Side-chain changes in a nanobody against an alphaproteobacterial DNA methyltransferase

The starting design is a nanobody modelled against methylated-DNA--[protein]-cysteine S-methyltransferase from Alphaproteobacteria. It sits on the target mainly through its CDR2 and CDR3 loops. All structures and effects on binding described here are computational predictions, not measurements. Numbering is sequential along each chain, not by an antibody scheme.

Target: MNTIYNNTCIVKTKIGNFLIEIKNNKISKIFPTNTNETLPVKVAVFRLVKKEINFFLEGKITDFSFSTLLEGTNFQKKVWAIIKKIKYGKTSSYLDIANKINSSPRAVGRACSKNKCLFIVPCHRVIYSNGSIGEYVLGNNIKRYLLKMEKN

Starting nanobody: QVQLVESGGGLVQAGGSLRLSCAASGLTISTYTMGWFRQAPGKEREFVAAITRNGVTAYADSVKGRFTISRDNSKNTQYLQMNSLKPEDTAVYYCAAGKSFLGVDVGDYDYWGQGTQVTVSS

This is the structural model for those sequences.
Amino acid sequence: MNTIYNNTCIVKTKIGNFLIEIKNNKISKIFPTNTNETLPVKVAVFRLVKKEINFFLEGKITDFSFSTLLEGTNFQKKVWAIIKKIKYGKTSSYLDIANKINSSPRAVGRACSKNKCLFIVPCHRVIYSNGSIGEYVLGNNIKRYLLKMEKN
Amino acid sequence: QVQLVESGGGLVQAGGSLRLSCAASGLTISTYTMGWFRQAPGKEREFVAAITRNGVTAYADSVKGRFTISRDNSKNTQYLQMNSLKPEDTAVYYCAAGKSFLGVDVGDYDYWGQGTQVTVSS
Repeated sequence: MNTIYNNTCIVKTKIGNFLIEIKNNKISKIFPTNTNETLPVKVAVFRLVKKEINFFLEGKITDFSFSTLLEGTNFQKKVWAIIKKIKYGKTSSYLDIANKINSSPRAVGRACSKNKCLFIVPCHRVIYSNGSIGEYVLGNNIKRYLLKMEKN
Repeated sequence: QVQLVESGGGLVQAGGSLRLSCAASGLTISTYTMGWFRQAPGKEREFVAAITRNGVTAYADSVKGRFTISRDNSKNTQYLQMNSLKPEDTAVYYCAAGKSFLGVDVGDYDYWGQGTQVTVSS
């Protein structure tokens, strides 16, 4: 018997608090918030999500076992689909992604800034062709941390 | 042809322990979320424990601290170690495998074993 599950909670991680949104049994948001953790004791699904996020941030796992529902413009979804294929410990450039979809690096960068599903859509793995890291939704210090963690 | 075969059930006194095994064939357990469910007579099948392909575990509140899910990928087998058993744990226990995100609902699992009876006497 399938149960359609739609819910939100806020989970605490080592780098801050994140809103987790589930729509139709898929993660639709992992997004920073200043609001305190709301994780209910009896919701095992959010405990699994929280545990996988923290294990990822600790370098203990390299991907996630949960599926996503990505909401955005057709262009944004094209960009995010390419970014999802970038493997742990690897990077792609804004330019390479732009060439794949006949667009510009600036347009790709804008799509990255609108990423609502952090880590699973790994926009921290997108850098400039010259090796400079660019901007990140959570700031450049966290982007550097994630890139360094994934190289270990 | 996917098969999940549970073993290790039986009769045990309250406070005792059992270890359930689920041997899988036709699939590679390391790429699945593996689960244990149980069903007492006249009741709905209920979630007991799950382990994601990344090794992250979750438990029903009623078994947390007493039961431990684990797996041995080299043997393509998952386990449920059940300690401090209570008469309320009496049920048929089912092994399940699925690629569903949630891992805690019956509907998240694609493949099921035939079940093994666990009976805990008082």

In CDR2, T52 hydrogen-bonds to target E52, R53 forms a salt bridge with target D63, and N54 bonds to the backbone of that aspartate. V56 rests against the target helix bearing L48, K51, E52 and F55. In CDR3, F101 meets target F66, and L102 lies among target Y5, I22, N25 and V45. Each candidate is made from, and compared with, the best design so far, called the parent.

N54S, in CDR2, is predicted to impair binding. The asparagine lies against target I61 and bonds to the D63 backbone, whereas the serine candidate has no reliable placement on the target. Serine may be too short to make these contacts.

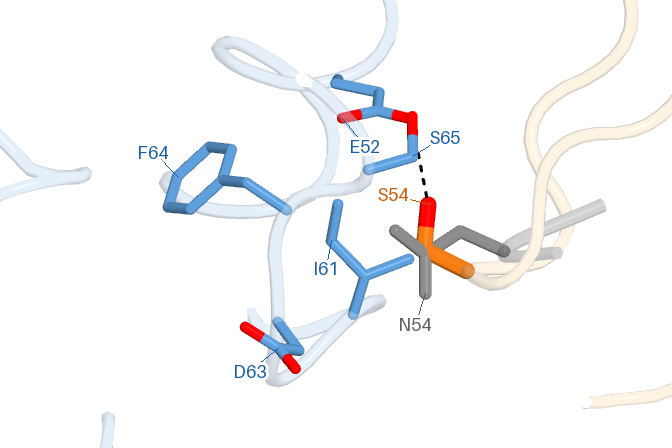
N54S near target E52, I61 and D63, with the old side chain gray, the new one orange and target residues blue. Here and below, any dashes link polar atoms that lie close in one sampled model; only those that persist from model to model count as bonds in the text.

A58I+V106Q scores below the parent. A58 in CDR2 touches target L48, V106 in CDR3 has no consistent partner, and the changed complex cannot be modelled with confidence. Isoleucine could crowd the helix, but the effects of the two changes cannot be separated.

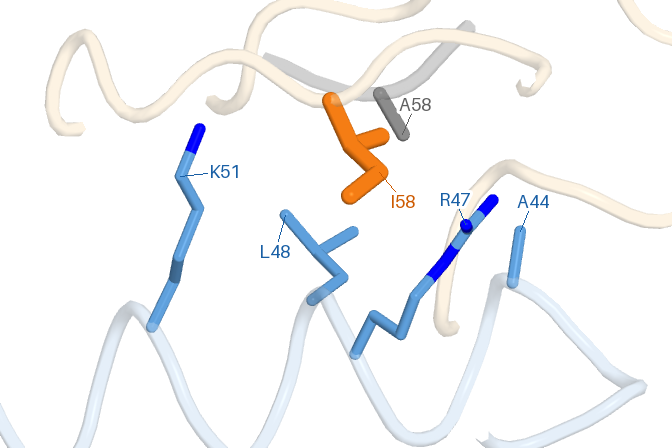
A58I beside target A44, R47, L48 and K51.

T57K gives a poorer predicted binder. T57 bonds to target K51 through its backbone, and with lysine the binding geometry becomes uncertain. A long, positive side chain next to a target lysine is a plausible cause.

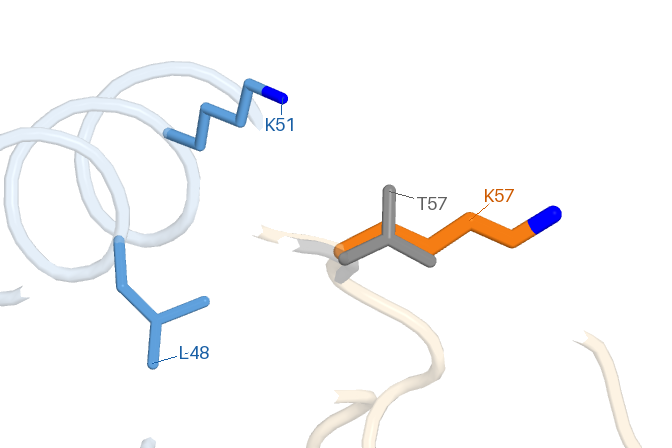
T57K beside target L48 and K51.

L102F+D105S is predicted to diminish binding, and no dependable arrangement emerges. The pair replaces the leucine lying against target I22 and V45 with a larger ring and shortens an aspartate that only grazes target T3. Crowding is possible, though neither change is tested alone.

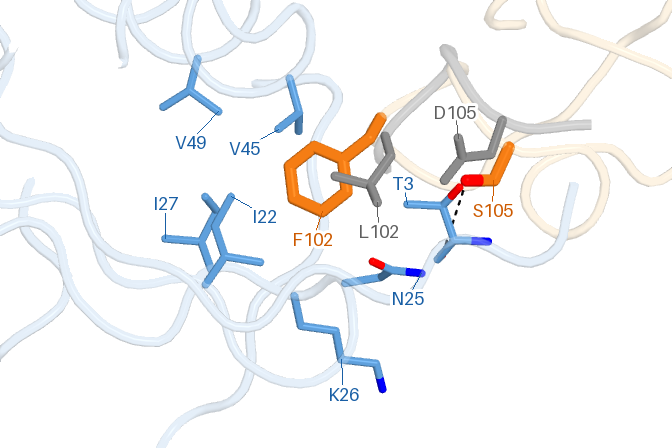
L102F+D105S with target T3, I22, N25 and V45.

G107A scores level with the parent and is not kept. Both residues merely brush target N2, so a methyl group at this edge of CDR3 seems to matter little.

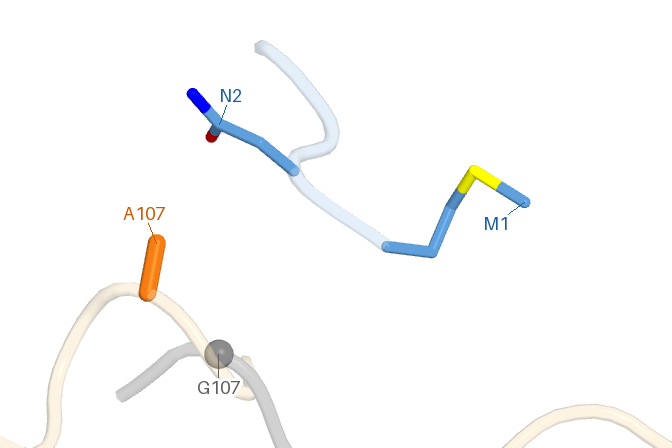
G107A near target M1 and N2.

F101M leaves predicted binding about the same. The flexible methionine retains the contact with target F66 and also reaches N25, K26 and I27, while nanobody T52 picks up target L48. The wider contact brings no evident advantage, and F101 stays.

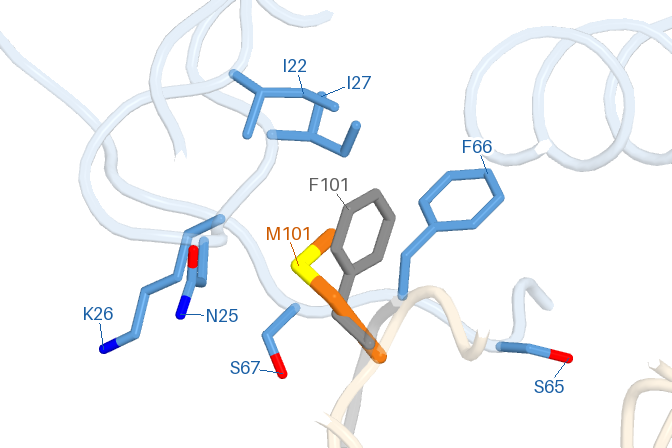
F101M among target N25, K26, I27 and F66.

With D105E, the candidate scores below the parent and lacks a well-defined position on the target. The aspartate makes only marginal contact with target T3, so the contacts do not explain why a longer acid is disfavored.

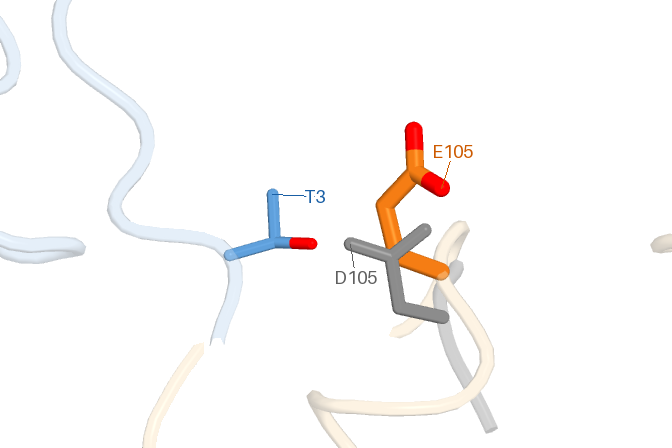
D105E near target T3.

L102V is predicted to improve binding, and this candidate becomes the parent. Valine keeps target V45, gives up Y5, I22 and N25, and takes over the F66 contact from nanobody F101. Nanobody T52 also gains target L48. The shorter side chain may let CDR3 settle more comfortably against this hydrophobic patch.

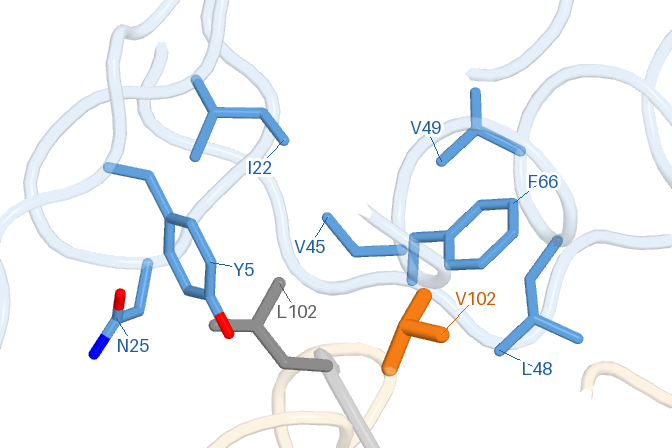
L102V among target Y5, I22, N25, V45 and F66.

T57S+D108A scores far above the parent, and both changes are carried forward. S57 preserves the backbone bond to target K51, while A108 in CDR3 rests against target N25, which the aspartate only skimmed. Removing a methyl group and a charge may allow a closer approach, but this candidate cannot apportion the credit.

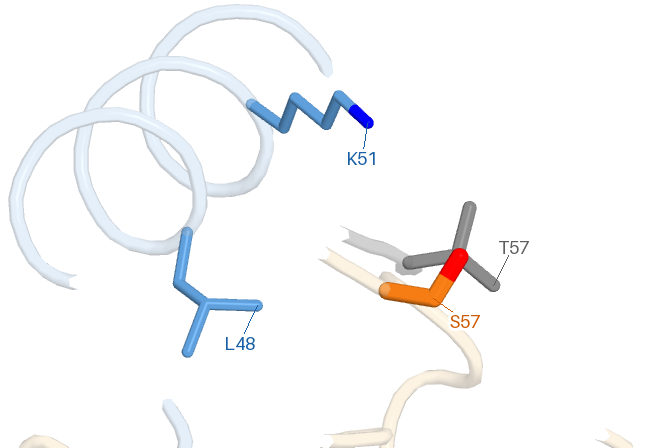
T57S beside target L48 and K51.

S57T+V102L, which restores two starting residues, is a much poorer predicted binder. In the current parent, V102 touches target I22, I27, V45 and F66 and shares a backbone hydrogen bond with N25. Leucine keeps only V45. T57 still bonds to target K51, and nanobody S100 gains a bond to target S67. The visible loss is at position 102, although position 57 may contribute.

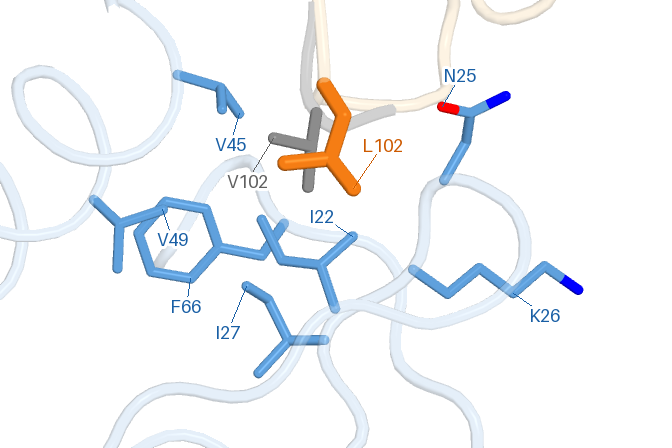
V102L among target I22, N25, I27, V45 and F66.

N54H makes no clear difference to predicted binding, so N54 stays. Histidine loses the hydrogen bonds that asparagine now makes to target E52 and S65, but keeps the D63 backbone bond and adds one to the D63 side chain. The exchange appears roughly even.

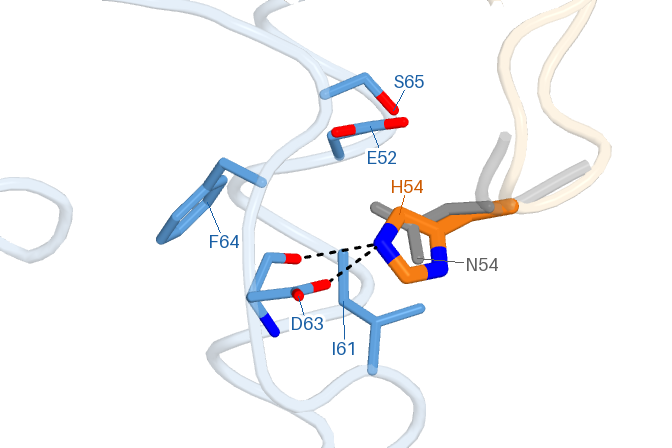
N54H near target E52, I61, D63 and S65.

V102W is predicted to diminish binding sharply. Tryptophan lies against target N25 and K26, losing valine's hydrophobic partners and its backbone bond to N25. The indole is probably too large for the space valine occupies.

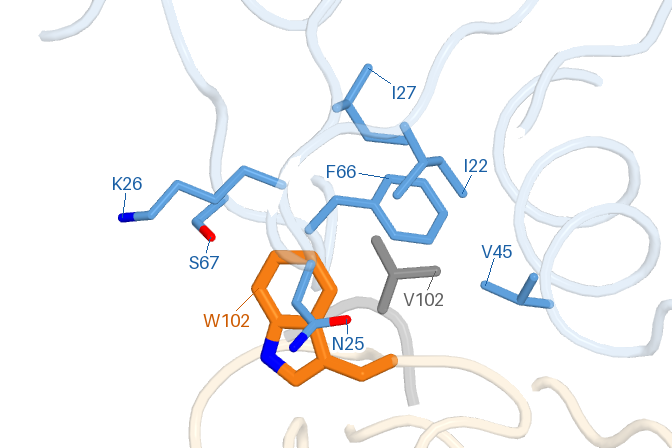
V102W with target I22, N25, K26, V45 and F66.

S100G, in CDR3, scores about the same as the parent and is not adopted. Serine uses its backbone to bond with target S67, whereas glycine only skirts S65, F66 and S67. Those bonds seem to add little on balance.

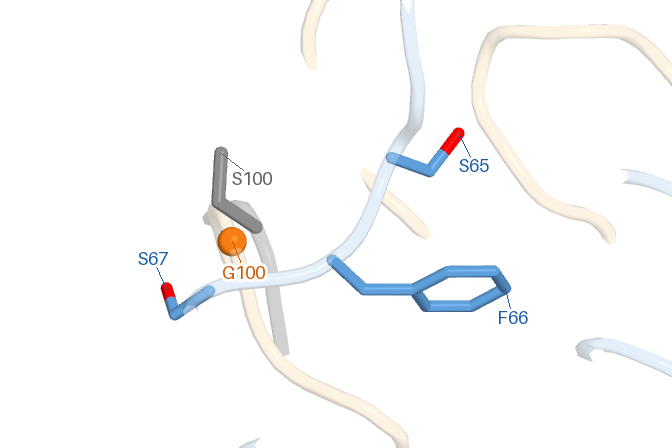
S100G near target S65, F66 and S67.

V56I is predicted to impair binding. Isoleucine still meets target K51, E52 and F55 but loses L48. Its extra carbon may keep it from seating against the helix as valine does.

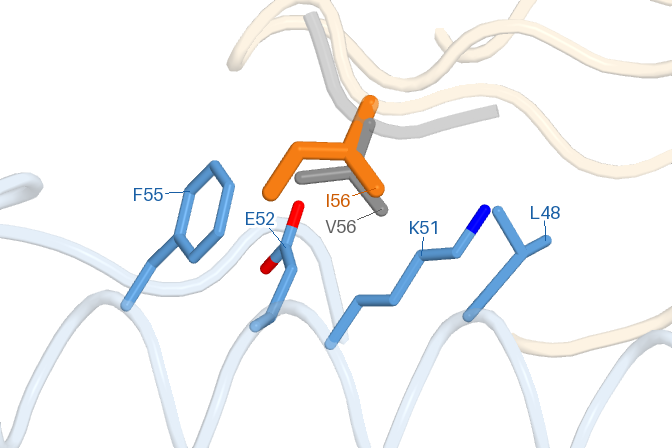
V56I against target L48, K51, E52 and F55.

V102L on its own scores below the parent. Leucine touches target I22 and N25 but loses I27, V45, F66 and the backbone bond, and nanobody T52 and N54 both let go of target S65. A misfit in CDR3 thus appears to disturb CDR2. The drop is smaller than with S57T+V102L, suggesting that serine at 57 also helps.

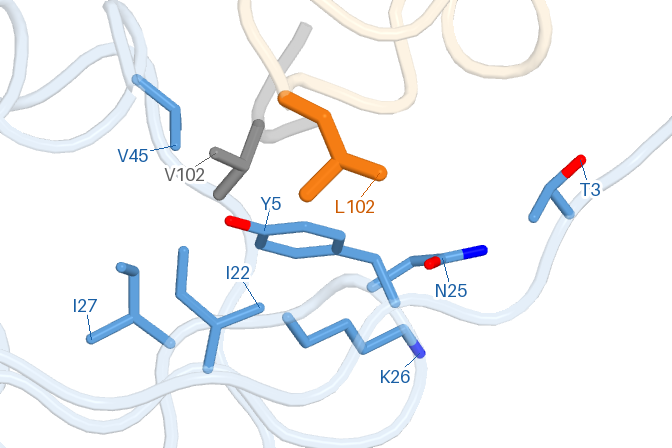
V102L with target I22, N25, I27 and V45.

R53N+G107D yields a poorer predicted binder. Arginine forms the salt bridge with target D63, bonds to the F64 backbone and leans on S65; asparagine retains only a faint touch on S65. Position 107 remains at the fringe of target N25. The lost arginine contacts are the likelier cause, though the added acid is not excluded.

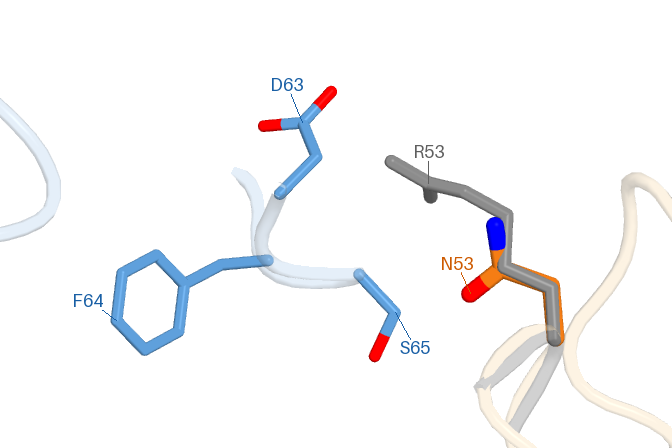
R53N beside target D63, F64 and S65.

Y59A, in CDR2, is predicted to boost binding and is carried forward. Tyrosine and alanine both bond to target R47 through the backbone, so the contacts at this position do not explain the gain. Removing the ring may act indirectly, through the shape of the nanobody.

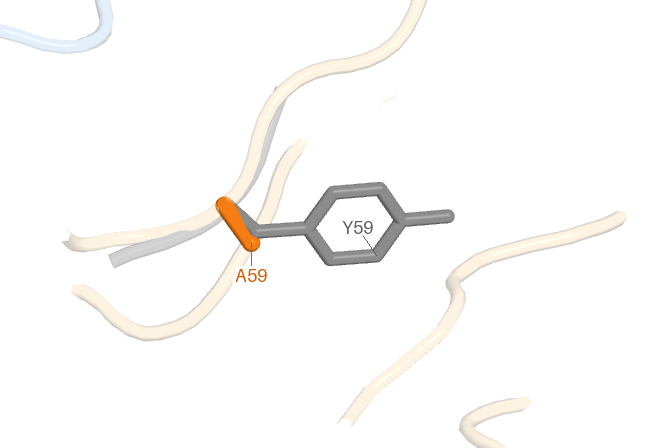
Y59A, with no target residue close enough to be drawn.

N54H, made on the parent carrying A59, again scores about level and is not kept. Histidine trades the bonds to target E52 and S65 for one to the D63 side chain and keeps the backbone bond, while nanobody T52 loses target L48. As before, gains and losses seem to offset each other.

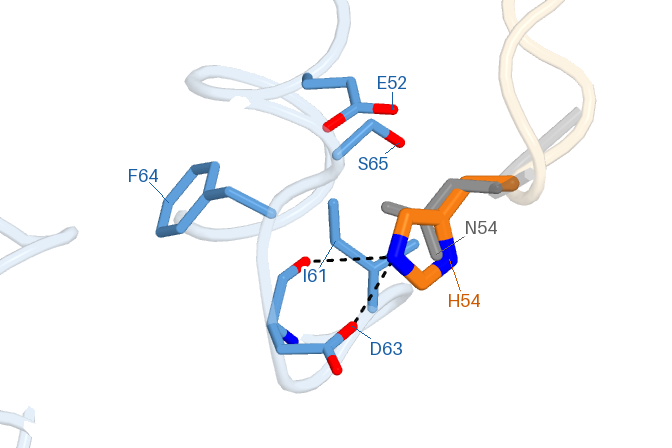
N54H with target E52, I61, D63 and S65.

The best design overall is T57S+Y59A+L102V+D108A, a far better predicted binder than the starting nanobody, with a confidently modelled interface.

Final nanobody: QVQLVESGGGLVQAGGSLRLSCAASGLTISTYTMGWFRQAPGKEREFVAAITRNGVSAAADSVKGRFTISRDNSKNTQYLQMNSLKPEDTAVYYCAAGKSFVGVDVGAYDYWGQGTQVTVSS

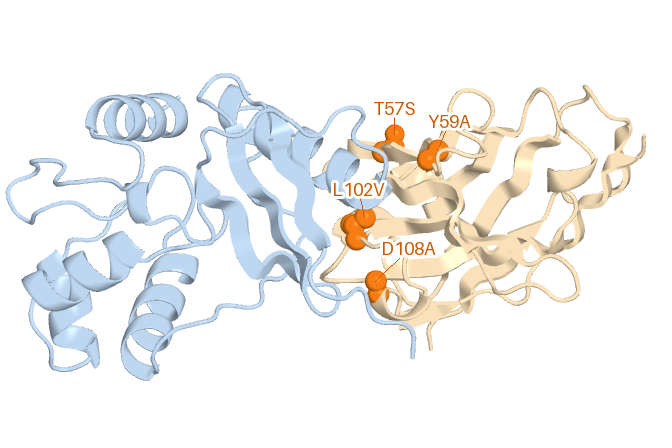
The whole final complex, with the target pale blue, the nanobody pale orange and side chains that differ from the start as orange spheres.

The predictions favor a CDR2 that offers polar groups to the target's acids and compact side chains to its helix. T52, R53 and N54 engage target E52 and the loop from D63 to S65. Arginine supplies the complementary charge at 53, and asparagine or histidine suits 54. V56 and A58 cover target L48, while serine at 57 and alanine at 59 are the favored residues where the backbone bonds to target K51 and R47. Framework F47 and D61 add contacts with target A44 and R47, respectively, but are untested.

In CDR3, the predictions favor valine at 102 beside a larger hydrophobic residue at 101. In the final model, V102 meets target L48 and F66, F101 covers target I22, N25, K26 and V45, and D105 and A108 flank target N25. Alanine at 108 is supported only in combination with S57. Glycine at 100, methionine at 101 and alanine at 107 are tolerated without predicted benefit. The changes to avoid, by these predictions, are anything bulkier than valine at 102, isoleucine at 56, lysine at 57, serine at 54, glutamate at 105 and, probably, loss of R53.